Scientist: The target is the DnaA regulatory inactivator Hda from Lautropia mirabilis: MDAQLTLDFGPPPPPCFDNFVPGANLECLATLRHLVQSLKHGETPAQRFFYIWGPEGSGKSHLAGALTASQCPNLMVVDDVDRYSKGRQRTLFHRFNALIDQPDHALVVFGNQPPARLKLLPELVSRLSWGMVFSLQPLDDNALADALEQSARERGLNLGQDLSTYLLRHTRRDMASLKTILDGLDRLAWARKKPLTLPLLKDYLQSQRQAGEEGKAEG

The starting minibinder is: LEEAIRNFVRAYRAMRQARREYEDAKARGASKGEIERKLGAYVLAKMRYVTARQDLIDEIGRELAQ

Colleague: All structures and binding changes here are computed predictions, with no measurement to confirm them.

Scientist: The first candidate is R16->E, in the binder's helix 1, where the arginine has no lasting contact with Hda. What happens?

Colleague: It is expected to help, so E16 enters the parent sequence. The glutamate makes no lasting contact either, which leaves the gain unexplained by the interface.

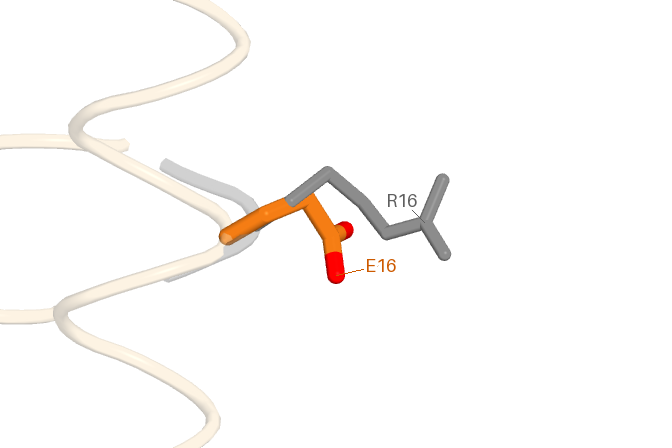
R16->E has the old side chain in gray and the new in orange; target residues, blue in close-ups, are too distant to appear here. Here and below, any dashes link polar atoms that lie close in one sampled model; some don't hold up in repeat predictions, and the text doesn't count them.

Scientist: What about R19->K, another helix 1 arginine that doesn't engage the target?

Colleague: Predicted binding is about the same, and R19 stays. Lysine also sits outside the interface and keeps the positive charge, so presumably little changes for Hda.

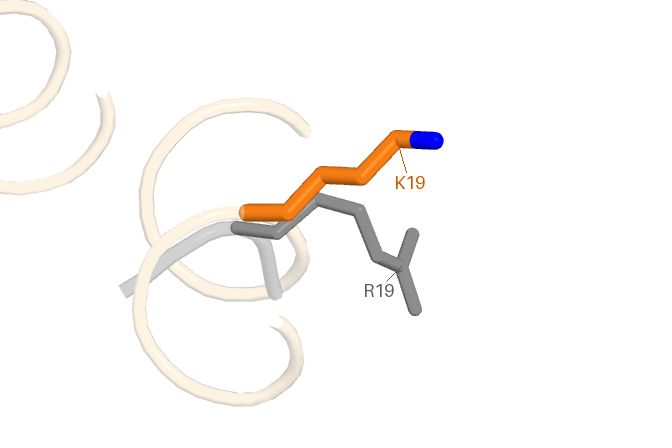
R19->K is shown with no target residue near enough to draw.

Scientist: In helix 2, the binder's L44 rests against the target's H34. How does L44->F fare?

Colleague: The modelled interaction gets much weaker, so L44 remains. This candidate has no reliable bound structure to inspect, but the larger, rigid ring may not fit beside H34.

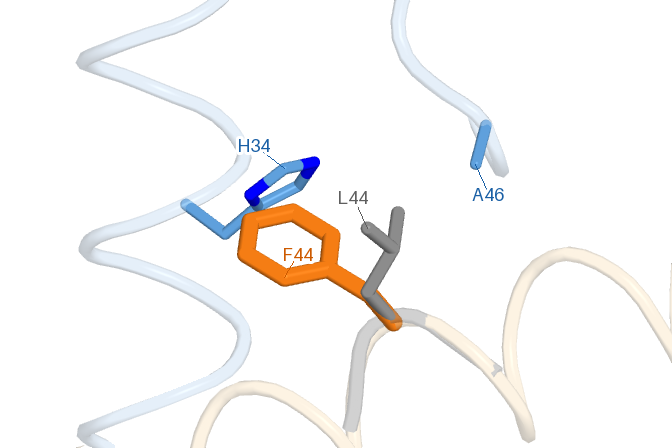
L44->F is overlaid on the parent's pose, beside target residues H34 and A46.

Scientist: The binder's Q54 lies against Hda's W130 and hydrogen-bonds to its backbone and to Hda's Q47. What does Q54->M do?

Colleague: It is predicted to strengthen binding, and the parent sequence now carries R16->E + Q54->M. Methionine gives up those hydrogen bonds and packs against the target's W130 and G131, while the binder's R53 gains a hydrogen bond to the G131 backbone. Methionine may simply fit this spot better than glutamine.

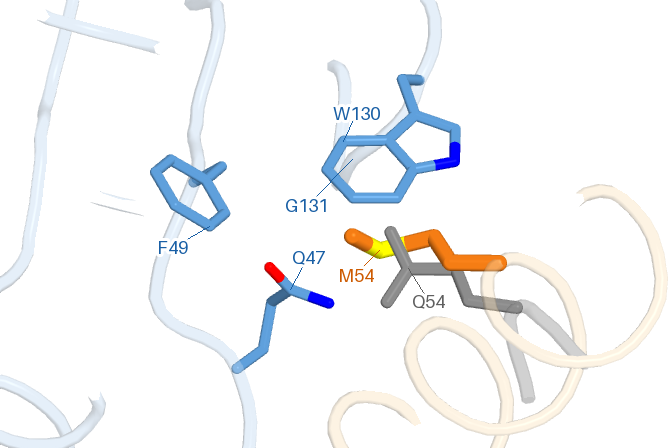
Q54->M is shown with Hda's Q47, F49, W130 and G131.

Scientist: And T51->S? That threonine hydrogen-bonds to a target loop, at Q47 and the backbone of A46.

Colleague: The prediction hardly moves, and T51 is kept. Serine makes the same bonds, suggesting that the hydroxyl matters more than threonine's methyl group.

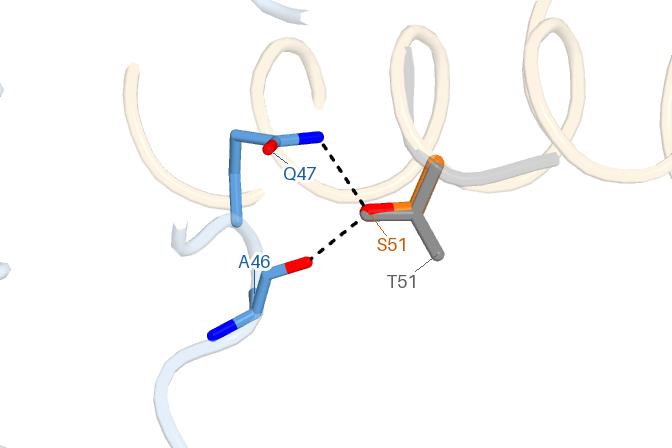
T51->S appears beside the target's A46 and Q47.

Scientist: M54->N changes the methionine now lying against Hda's W130 and G131. What follows?

Colleague: Modelled binding is about level, so M54 stays. Asparagine touches W130 and hydrogen-bonds to its backbone, while the bond from the binder's R53 to G131 disappears. Perhaps these changes offset each other. Neither that R53 bond nor a nonpolar residue at 54 seems essential.

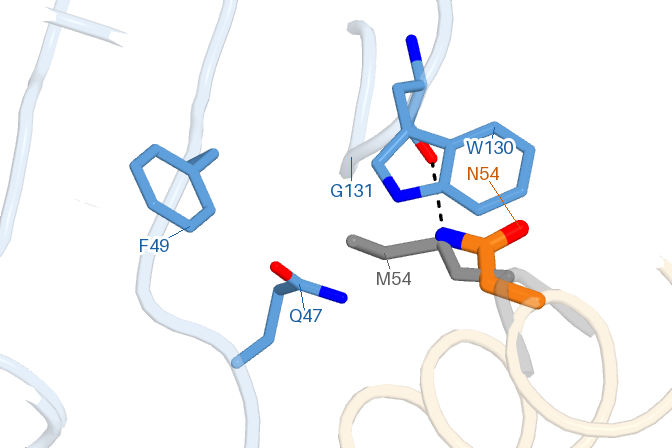
M54->N is drawn among target residues Q47, F49, W130 and G131.

Scientist: Back at the threonine bonded to Hda's A46 and Q47, what about T51->Y?

Colleague: That is expected to hurt, and the parent sequence keeps T51. Tyrosine loses the hydrogen bonds and only grazes those residues. Its hydroxyl probably sits too far out to serve as threonine's or serine's does.

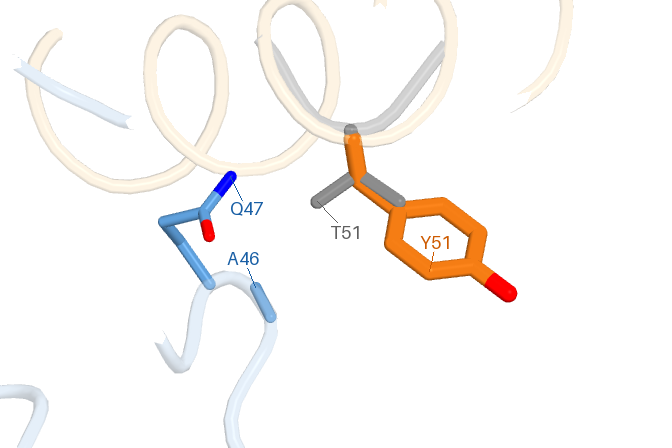
T51->Y is shown next to Hda's A46 and Q47.

Scientist: The binder's M47 sits among the target's T31, H34, A46, Q47 and M132. How does M47->R come out?

Colleague: It is predicted to weaken binding greatly, so M47 stays. The candidate can't be placed on Hda with confidence. A likely reason is that arginine puts a bulky, charged group, costly to remove from water, where a flexible nonpolar chain was nestled.

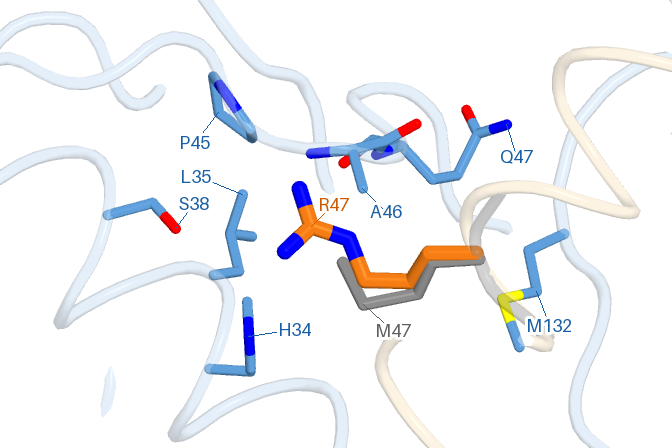
M47->R is superimposed on the parent's pose, with target residues including H34, A46, Q47 and M132.

Scientist: Y42->F removes the hydroxyl from a tyrosine that leans on Hda's E27. Does it matter?

Colleague: Not appreciably for predicted binding, and Y42 is retained. Phenylalanine leans on E27 too, so the ring appears to supply the contact.

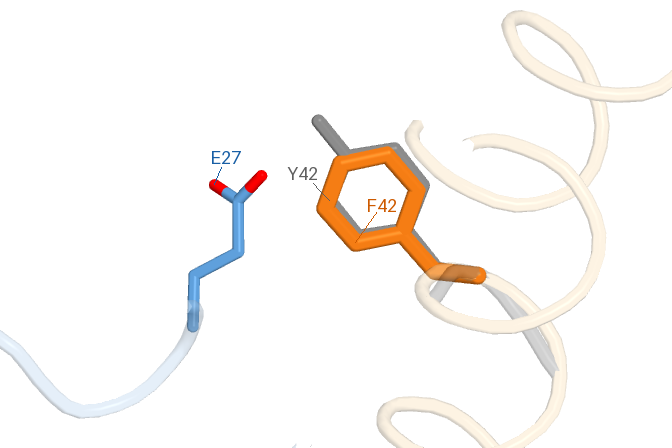
Y42->F is pictured with the target's E27.

Scientist: The binder's K46 forms a salt bridge with Hda's E27 and packs against both E27 and M132. What is the effect of K46->L?

Colleague: The modelled interaction becomes far weaker, and the mutation is dropped. Leucine still touches M132 but loses E27 altogether. Lysine probably suits this site because its hydrocarbon stem can pack while its charged tip pairs with the glutamate.

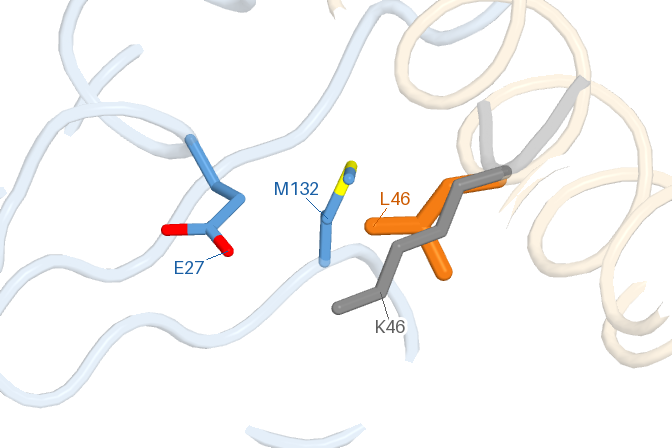
K46->L is shown with Hda's E27 and M132.

Scientist: In the current parent sequence, L44 only brushes the target's H34 and A46. What about L44->V?

Colleague: No real change is predicted, so leucine stays. Valine makes contact with H34. Taken with the phenylalanine result, this suggests the position accepts a smaller aliphatic residue but has little room for a ring.

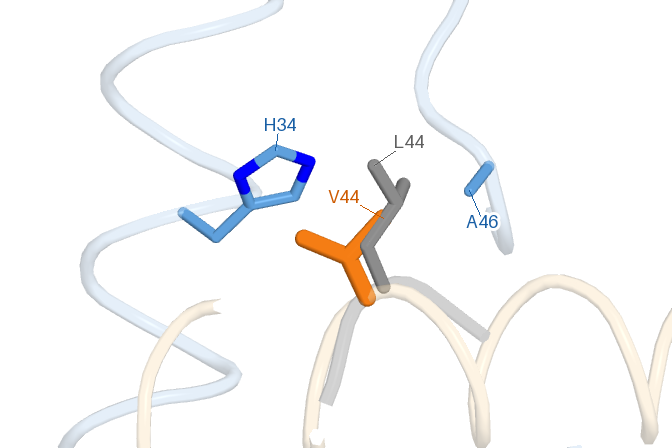
L44->V appears alongside target residues H34 and A46.

Scientist: Next door, V43 sits against A30 and T31 on a target helix. How does V43->L do?

Colleague: It is expected to hurt badly, and V43 remains. No dependable binding arrangement emerges. The helices may approach so closely here that even one extra carbon, with different branching, pushes them apart.

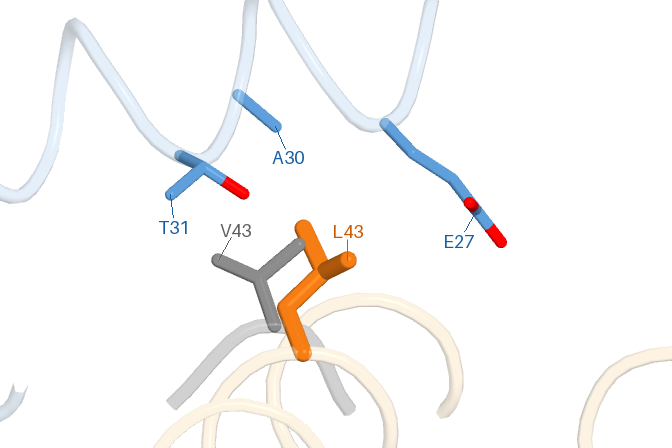
V43->L is drawn with Hda's E27, A30 and T31.

Scientist: And R48->K, where the arginine just skims the target's A46?

Colleague: Predicted binding is essentially unchanged, and the parent sequence keeps R48. Lysine has the same charge and the same glancing contact, as might be expected at the edge of an interface.

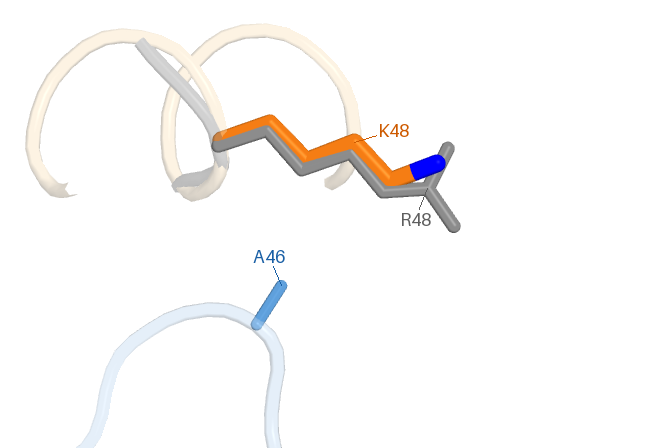
R48->K is shown near the target's A46.

Scientist: The binder's D58 has only marginal contact with Hda's W130. What comes of D58->M?

Colleague: The modelled interaction gets stronger, and M58 joins E16 and M54 in the parent sequence. Methionine packs against the target's I100 and W130, and the binder's I57 now meets W130 as well. A long nonpolar chain likely covers this hydrophobic patch better than a short, charged one.

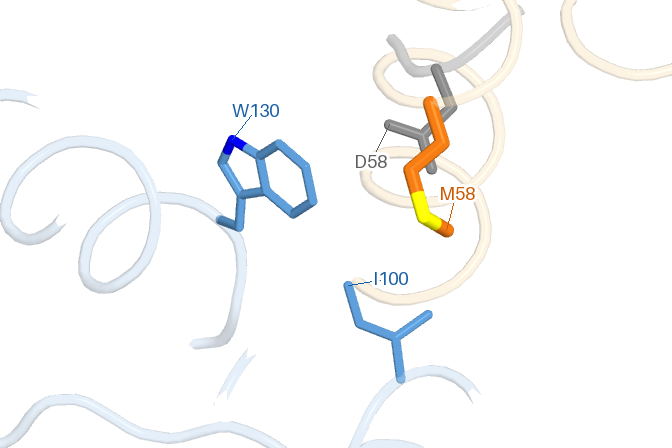
D58->M is pictured with target residues I100 and W130.

Scientist: With that methionine against Hda's I100 and W130, what does M58->E do?

Colleague: It is predicted to weaken binding, so M58 stays. Glutamate reaches W130 but loses I100. Both acidic residues trail methionine here, which points to a preference for nonpolar character beyond length alone.

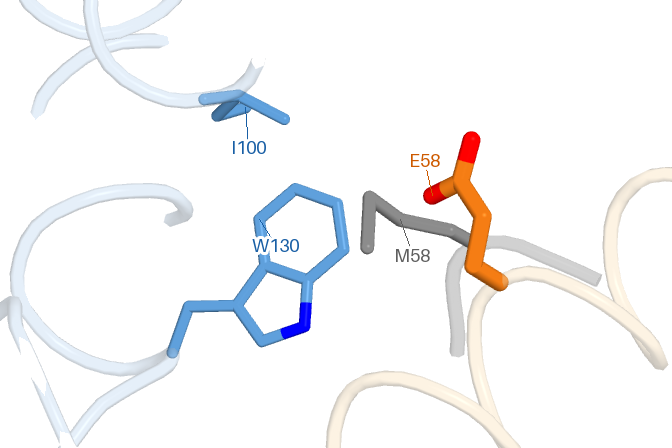
M58->E appears beside Hda's I100 and W130.

Scientist: Which design is best overall?

Colleague: The one carrying R16->E + Q54->M + D58->M. It has a confidently modelled interface and is predicted to bind much more strongly than the start. Its sequence is: LEEAIRNFVRAYRAMEQARREYEDAKARGASKGEIERKLGAYVLAKMRYVTARMDLIMEIGRELAQ

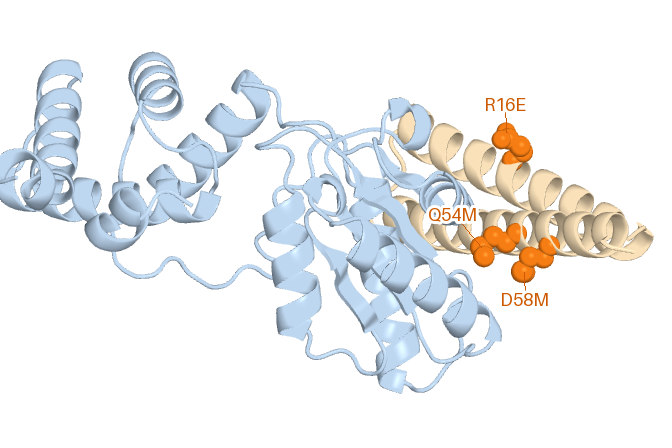
The final complex has Hda in pale blue and the binder in pale orange, with side chains that differ from the start as orange spheres.

Scientist: So what does this target want from a binder?

Colleague: The predictions favor an interface carried by helix 2. At one end, the binder's L39, Y42 and V43 lie along the target helix from L26 to T31, with either tyrosine or phenylalanine at 42 and a compact valine at 43. In the middle, they favor lysine at 46 to pair with Hda's E27, methionine at 47 between the target's helix and loops, and a short hydroxyl side chain at 51 for Hda's A46 and Q47.

At the other end, the binder's M54, I57 and M58 gather around Hda's W130, while R53 bonds to the target backbone at W130 and G131. Asparagine serves about as well at 54, whereas 58 does best with a nonpolar chain that reaches Hda's I100. Away from the interface, glutamate is favored at binder position 16, for no evident structural reason.

The predictions argue against an aromatic ring at 44 or 51, extra bulk at 43, losing the positive charge at 46, arginine at 47 and an acidic residue at 58.